An arginine on a loop near the C-terminus was the most distinctive residue of this site, sitting at the end of a short glycine-valine-arginine stretch. The target was a Synechococcales protein of the polynucleotidyl transferase/ribonuclease H fold superfamily, and the binder was an antibody Fv. All structures and binding outcomes here were computed, not measured.

Target: MTRLLAIDPGRSKCGLVLCELSRQRVIDGLVLPVDDVFQQIQRWNDEEPISTVLLGNGTGSADWEQRLRPLLPVELVEERGTTLRARARYWTLRPPRGWRRLLPEGLRLPPIDLDAFAALVMLEDHLGVRLDWPNPLRNGHAP

Starting Fv: VH: QVQLVQSGAEVKKPGASVKVSCKASGYTLTKYYIHWVRQAPGQGLEWMGYIDPSSGRTKYNEKFRGKATMTSDTSASTAYMELSSLRSDDTAVYYCARFADTRLSFLYWGQGTTVTVSS VL: DIVMTQSPSTLSASVGDRVTITCKASQDIKDNLAWYQQKPGKAPKLLISDATSLESGVPSRFSGSGSGTEFTLTISSLQPDDFATYFCQQYITLPLTFGQGTKLEIK

Structure prediction before any mutation:
Amino acid sequence: MTRLLAIDPGRSKCGLVLCELSRQRVIDGLVLPVDDVFQQIQRWNDEEPISTVLLGNGTGSADWEQRLRPLLPVELVEERGTTLRARARYWTLRPPRGWRRLLPEGLRLPPIDLDAFAALVMLEDHLGVRLDWPNPLRNGHAP
Amino acid sequence: QVQLVQSGAEVKKPGASVKVSCKASGYTLTKYYIHWVRQAPGQGLEWMGYIDPSSGRTKYNEKFRGKATMTSDTSASTAYMELSSLRSDDTAVYYCARFADTRLSFLYWGQGTTVTVSS
Amino acid sequence: DIVMTQSPSTLSASVGDRVTITCKASQDIKDNLAWYQQKPGKAPKLLISDATSLESGVPSRFSGSGSGTEFTLTISSLQPDDFATYFCQQYITLPLTFGQGTKLEIK
Repeated sequence: MTRLLAIDPGRSKCGLVLCELSRQRVIDGLVLPVDDVFQQIQRWNDEEPISTVLLGNGTGSADWEQRLRPLLPVELVEERGTTLRARARYWTLRPPRGWRRLLPEGLRLPPIDLDAFAALVMLEDHLGVRLDWPNPLRNGHAP
Repeated sequence: QVQLVQSGAEVKKPGASVKVSCKASGYTLTKYYIHWVRQAPGQGLEWMGYIDPSSGRTKYNEKFRGKATMTSDTSASTAYMELSSLRSDDTAVYYCARFADTRLSFLYWGQGTTVTVSS
Repeated sequence: DIVMTQSPSTLSASVGDRVTITCKASQDIKDNLAWYQQKPGKAPKLLISDATSLESGVPSRFSGSGSGTEFTLTISSLQPDDFATYFCQQYITLPLTFGQGTKLEIK
């Protein structure tokens, strides 16, 4: 069983998506403050080992890489263009429903930040596969 | 019911280009990536790269970077691979392939397109 | 790149025989291995995913085993339809790589 974790690093928060290769499916996805990220990674790794972390190569990635490598294998991945594709990916997984279809696009606010969908896109690019995520960000609250 | 149907065999001279098509039916093209795999005569299989038809994103095996260009046309439900500056060692059968619905293994394959490059 | 090495390159056998084909990966791929059958002039056909999971419609005489770096494909009782070339393939990382193939011939 092979588990990959993608991280979209940010200054104040990170998007994280965990998947299992053999199922073409997201196990879990979160947006967390930077201070909470390590604890969450340790919880996932304690449940079942994470084979590799795919780390976005954006701002602050060098610091994250140094902190992560003692714990897990880390691979840097291209982050450019993932923000625009993250928005598109969100709507494919969570189409607007009911009365929200009547709202102008500018008034339709996602329930949480799209950083997790940027991490999702990084995973999909790396694997060459479109991942299923039945309940996107239902686990977006802190444990 | 998922089918990938490729264009017919091609005979080309060195220096020419060829564009192979892969028409998908039985599913929506944009739901899955299309991968391309080559098989030279009497040889094994080599992964060439993929295209995500929903975004146009591509990734190439370094061996084929600059040789292959992968595109798609969602309205035609078709993926394409163009090979440029053909040489005799580009003679091969070229397959498009798609992963199974829930596994990272190639369940669906096109029938293959033979490209022959000869002077 | 992960190199996939199959043995033997050619195998001669008779109908009813039990045959085993081996695939070795140059590094740990866990269970991320597929087996394909290919007949002349045809596309590869998926037999096994995740090292051991038999695909729907594939006869039960086919089985896969192994994990990590060493894998086997076993055909418990050869049928005439089984004479073909067999490939293993890893999918733990890009580039996806295939074994060089094992040709199974009638004795």

Numbering is sequential along each chain. Binder residues carry H: (heavy) or L: (light), and target residues have no prefix.

## Round 1: H:Y50V

H:Y50V, in CDR-H2, was predicted to destabilize the complex severely. H:Tyr50 had hydrogen-bonded to the backbone of Asp125 and rested against Asp125 and Gly128. The variant could not be placed reliably, probably because valine has neither the reach nor the hydroxyl for that job.

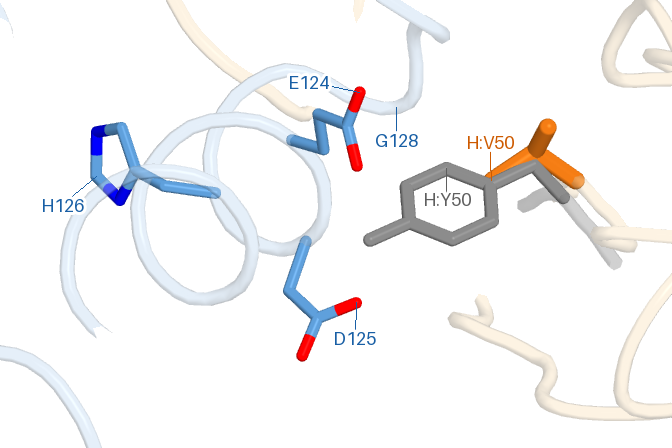
H:Y50V near Asp125 and Gly128, with the old side chain in gray, the new one in orange and target residues in blue. Each close-up shows one of several predicted models, with close polar atoms joined by dashes; only those that persist from model to model count as bonds in the text.

## Round 2: H:D101T

With H:D101T, in CDR-H3, computed binding went down sharply. H:Asp101 had only grazed Gln24, and the variant had no dependable pose, so the contacts did not explain the loss. The aspartate may have helped shape the loop.

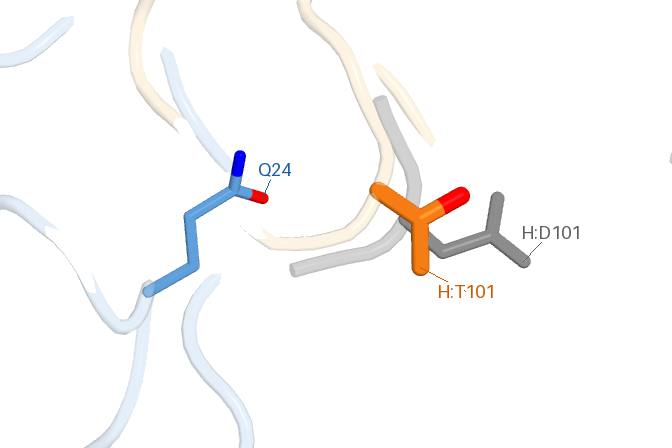
H:D101T beside Gln24.

## Round 3: H:F99I/H:L104V/L:I92T

The triple substitution H:F99I/H:L104V/L:I92T was predicted to be very damaging. In CDR-H3, H:Phe99 had covered Val129, and H:Leu104 had lain against Leu21, Gln24 and Val129. In CDR-L3, L:Ile92 had met Thr2. All three side chains became smaller and no convincing complex emerged, which suggested lost packing without singling out a position.

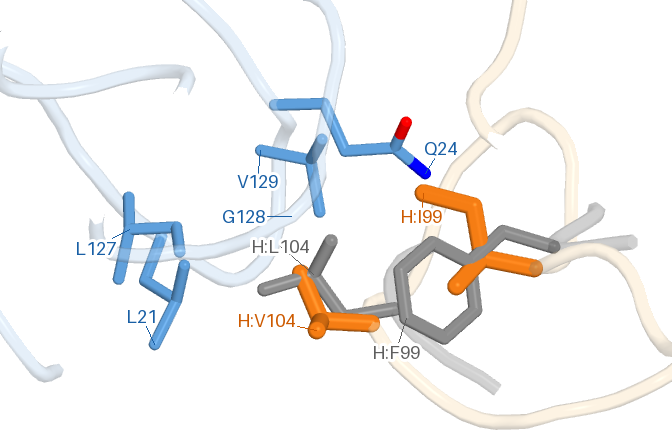
H:F99I/H:L104V with Leu21, Gln24 and Val129.

## Round 4: L:I92T

Alone, L:I92T was also far inferior by the score, and the parent sequence stayed unchanged. Replacing the isoleucine against Thr2 with a smaller, more polar residue was enough to leave the pose uncertain, so nonpolar bulk probably mattered there. The cost of the two heavy-chain substitutions in round 3 remained unresolved.

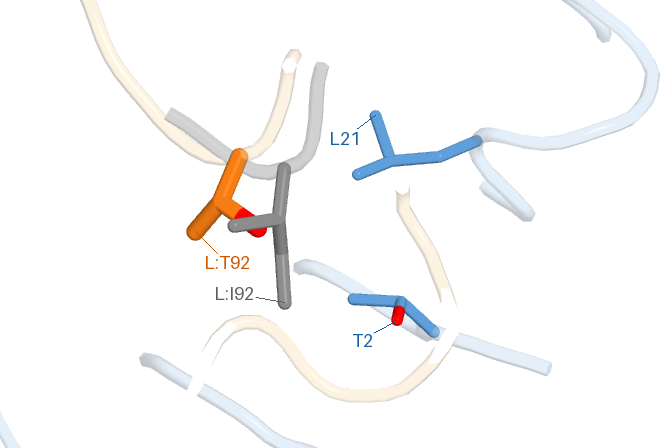
L:I92T near Thr2 and Leu21.

## Round 5: H:K31Q

With H:K31Q, in CDR-H1, computed binding went up, and this variant became the parent sequence. Lysine and glutamine both only brushed Arg130, so no new contact accounted for the gain. Removing a positive charge near the arginine plausibly eased repulsion.

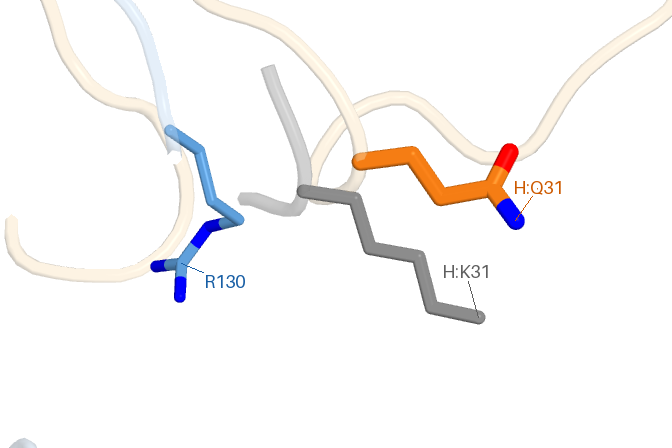
H:K31Q beside Arg130.

## Round 6: H:Q31S/H:Y33F

The CDR-H1 pair H:Q31S/H:Y33F was predicted to be tolerated, but brought no gain and was not kept. H:Ser31 stayed at the edge of Arg130, uncharged like the glutamine. H:Phe33 lay across Gly128, Val129 and Arg130 just as tyrosine had, suggesting that the ring mattered more than its hydroxyl.

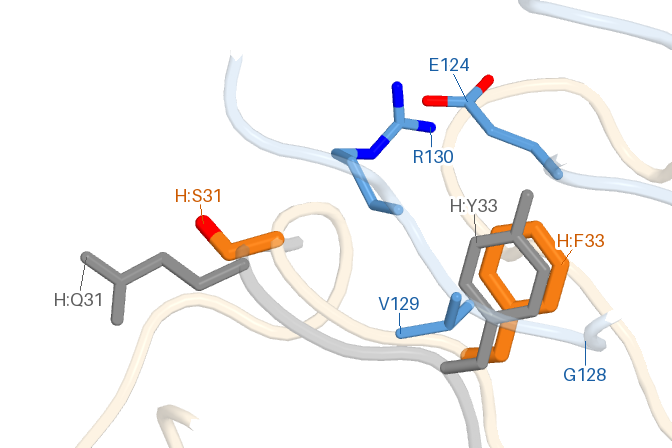
H:Q31S/H:Y33F with Gly128, Val129 and Arg130.

## Round 7: H:S54E/H:R57N/H:T102E

H:S54E/H:R57N/H:T102E was predicted to stabilize the complex and was carried forward. In CDR-H2, H:Ser54 had hydrogen-bonded to Arg130, whereas H:Glu54 packed against it and formed a salt bridge. H:Arg57 had made a salt bridge with Asp125, but at the price of sitting against the equally positive Arg85. Neutral H:Asn57 still touched Arg85 and hydrogen-bonded to Asp125.

In CDR-H3, H:Glu102 skimmed Ser22, Arg23 and Gln24 as threonine had, and elsewhere L:Ile92 gained contact with Leu21. Better charge matching with the target's arginines was a likely reason, although no substitution was tested alone.

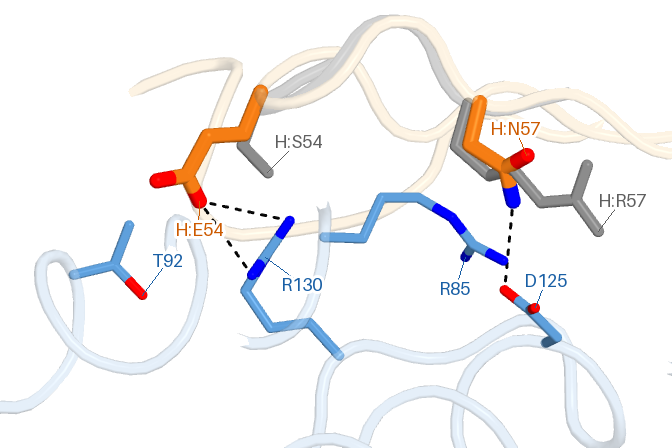
H:S54E/H:R57N with Arg85, Asp125 and Arg130.

## Round 8: H:R103G

H:R103G, in CDR-H3, was superior by the score and joined the parent sequence. The arginine had bonded to Gln24 through its backbone. Glycine kept that hydrogen bond and added one to the backbone of Ser22, perhaps because its flexibility let the loop settle closer. The gain came even though H:Leu104 lost its packing with Gln24, and L:Ile92 with Leu21.

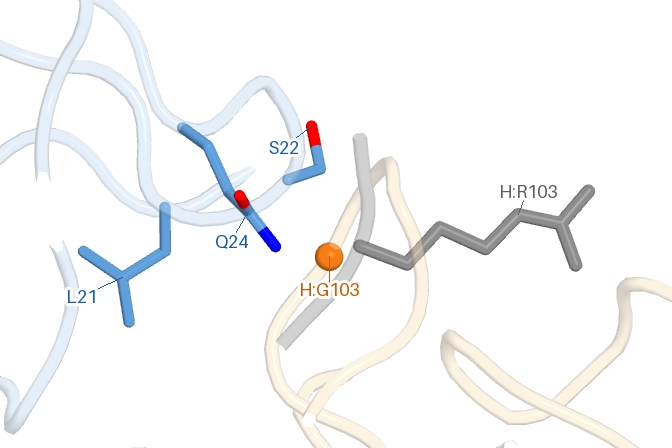
H:R103G near Leu21, Ser22 and Gln24.

## Round 9: H:E102V/L:K30Y

H:E102V/L:K30Y left computed binding about level and was not adopted. H:Val102 was as marginal to Ser22 and Gln24 as glutamate had been. In CDR-L1, L:Lys30 had just reached Thr2 and Ser51, while L:Tyr30 leaned on Ser51. That extra contact came with no net benefit.

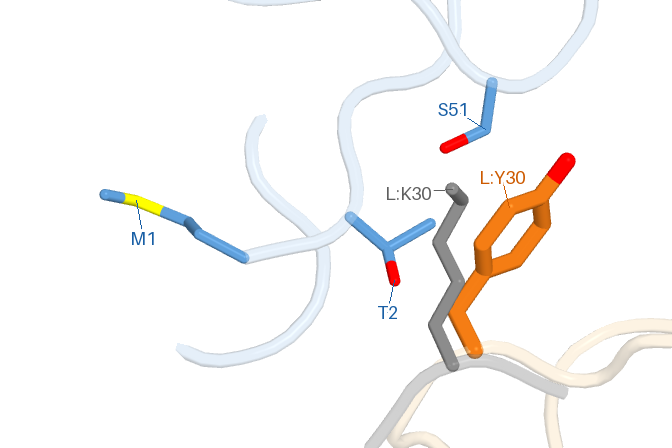
L:K30Y with Met1, Thr2 and Ser51.

## Round 10: H:Y33H

H:Y33H brought a large drop in computed binding. Histidine still covered Gly128 and Val129 but no longer packed against Arg130. The backbone hydrogen bond from H:Thr30 to Arg130 also disappeared, and L:Asn32 replaced L:Ile92 in packing against Thr2. Since phenylalanine had been tolerated, the smaller, more polar ring was the likely problem.

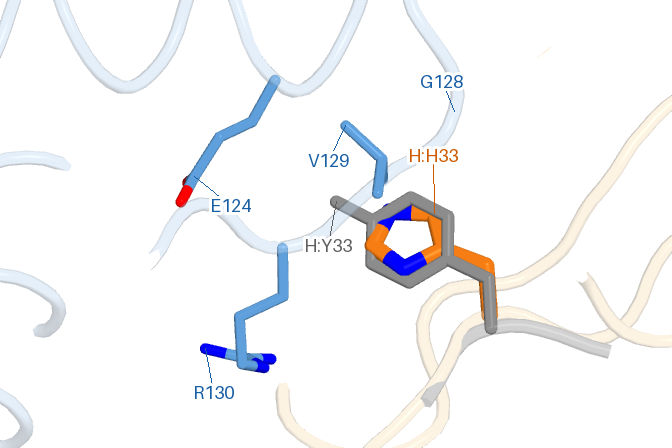
H:Y33H beside Gly128, Val129 and Arg130.

## Round 11: H:Y50L/H:G103F

H:Y50L/H:G103F was predicted to destabilize the complex greatly. No trustworthy pose was obtained. Leucine could not supply the hydrogen bond from H:Tyr50 to Asp125, echoing round 1, and phenylalanine may have disturbed the backbone bonds from H:Gly103 to Ser22 and Gln24. Either or both could have been responsible.

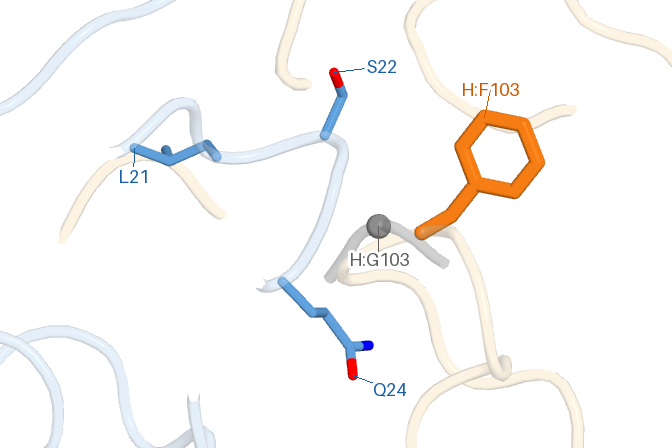
H:G103F laid onto the parent's pose, near Leu21, Ser22 and Gln24.

## Round 12: H:Y33F/L:L94K

By the score, H:Y33F/L:L94K was far inferior. H:Phe33 retained the tyrosine's contacts and added Glu124. In CDR-L3, L:Lys94 lay against His126 as leucine had, and also hydrogen-bonded to its backbone, so the contacts offered no explanation. Round 6 made the lysine the likelier culprit, possibly through the cost of partly burying a charge.

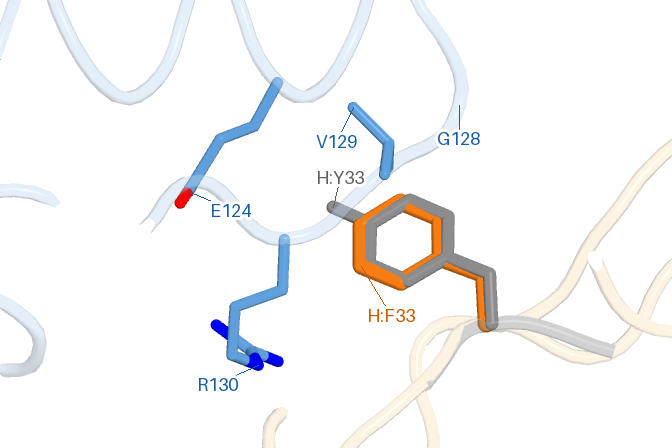
H:Y33F with Glu124, Gly128, Val129 and Arg130.

## Round 13: H:Q31V/H:L104I/L:D50L

With H:Q31V/H:L104I/L:D50L, computed binding went down, so the round 8 parent sequence stood. H:Val31 remained peripheral to Arg130, and H:Ile104 added Gln24 to the leucine's contacts with Leu21 and Val129. In CDR-L2, L:Leu50 pressed on Ser22, which aspartate had hardly reached. H:Tyr33 gained contact with Glu124 and a hydrogen bond to Asp125, but H:Asp52 also came close to Asp125. Repulsion between those acids may have outweighed the added contacts.

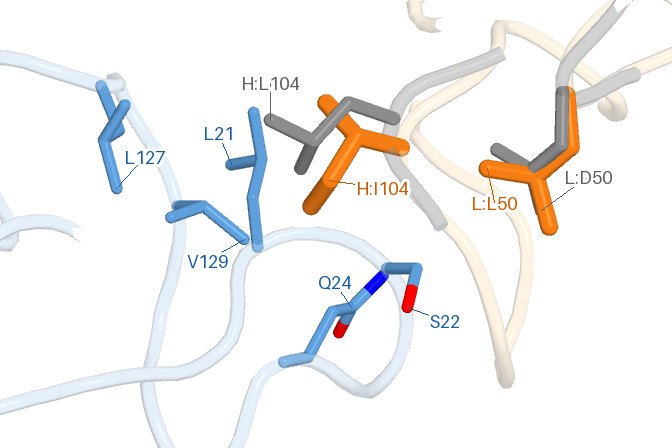
H:L104I/L:D50L with Leu21, Ser22, Gln24 and Val129.

## Round 14: H:E102S/L:Y91F

H:E102S/L:Y91F was predicted to be advantageous and was kept. H:Ser102 hydrogen-bonded to the backbone of Ser22, and L:Phe91 in CDR-L3 packed against Leu21, where their predecessors had made only glancing contact. L:Asp50 gained a hydrogen bond to Ser22 and L:Leu94 reached Leu127, while H:Leu104 lost Val129. A short hydrogen-bond donor and a less polar ring seemed to suit this patch, though their contributions were not separated.

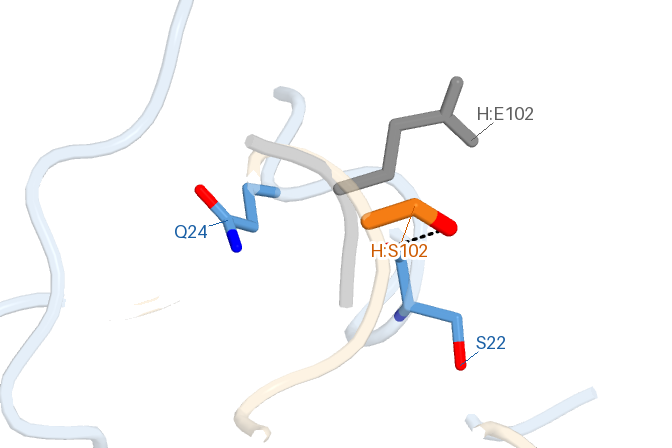
H:E102S beside Ser22 and Gln24.

## The resulting design

The round 14 variant was the best overall, far superior to the start by the score. It carried H:K31Q/H:S54E/H:R57N/H:T102S/H:R103G/L:Y91F.

Final Fv: VH: QVQLVQSGAEVKKPGASVKVSCKASGYTLTQYYIHWVRQAPGQGLEWMGYIDPESGNTKYNEKFRGKATMTSDTSASTAYMELSSLRSDDTAVYYCARFADSGLSFLYWGQGTTVTVSS VL: DIVMTQSPSTLSASVGDRVTITCKASQDIKDNLAWYQQKPGKAPKLLISDATSLESGVPSRFSGSGSGTEFTLTISSLQPDDFATYFCQQFITLPLTFGQGTKLEIK

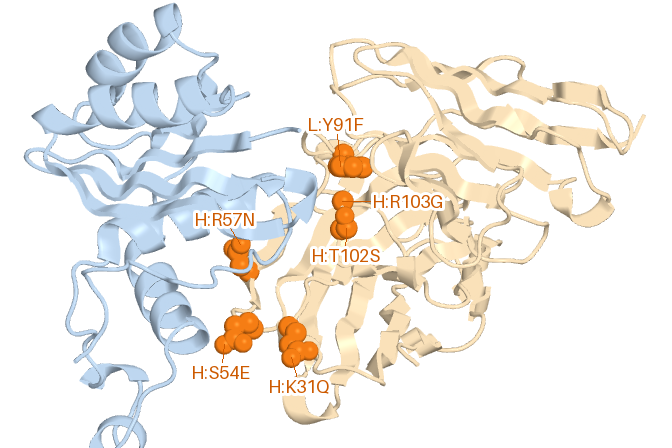
The final complex, with the target in pale blue, the binder in pale orange and side chains that differ from the start as orange spheres.

The predictions favored large aromatics over the stretch from Asp125 to Arg130: tyrosine at H:50 and tyrosine or phenylalanine at H:33, accompanied by H:His35 on Gly128 and H:Phe99 on Val129. Around Arg130 and Arg85 they favored neutral or acidic residues, namely H:Gln31, H:Asp52, H:Glu54 and H:Asn57. In the final model H:Asp52 held the salt bridge to Arg130, while H:Glu54 packed against Thr92 and Arg130.

Along Ser22 and Gln24, the preferred CDR-H3 kept H:Asp101 and made hydrogen bonds through small residues, H:Ser102 and H:Gly103. Nonpolar side chains at H:104, L:91, L:92 and L:94 covered Thr2, Leu21, His126 and Leu127. The predictions argued against an aliphatic residue at H:50, histidine at H:33, threonine at H:101 or L:92, positive charge near the target's arginines and, less certainly, lysine at L:94.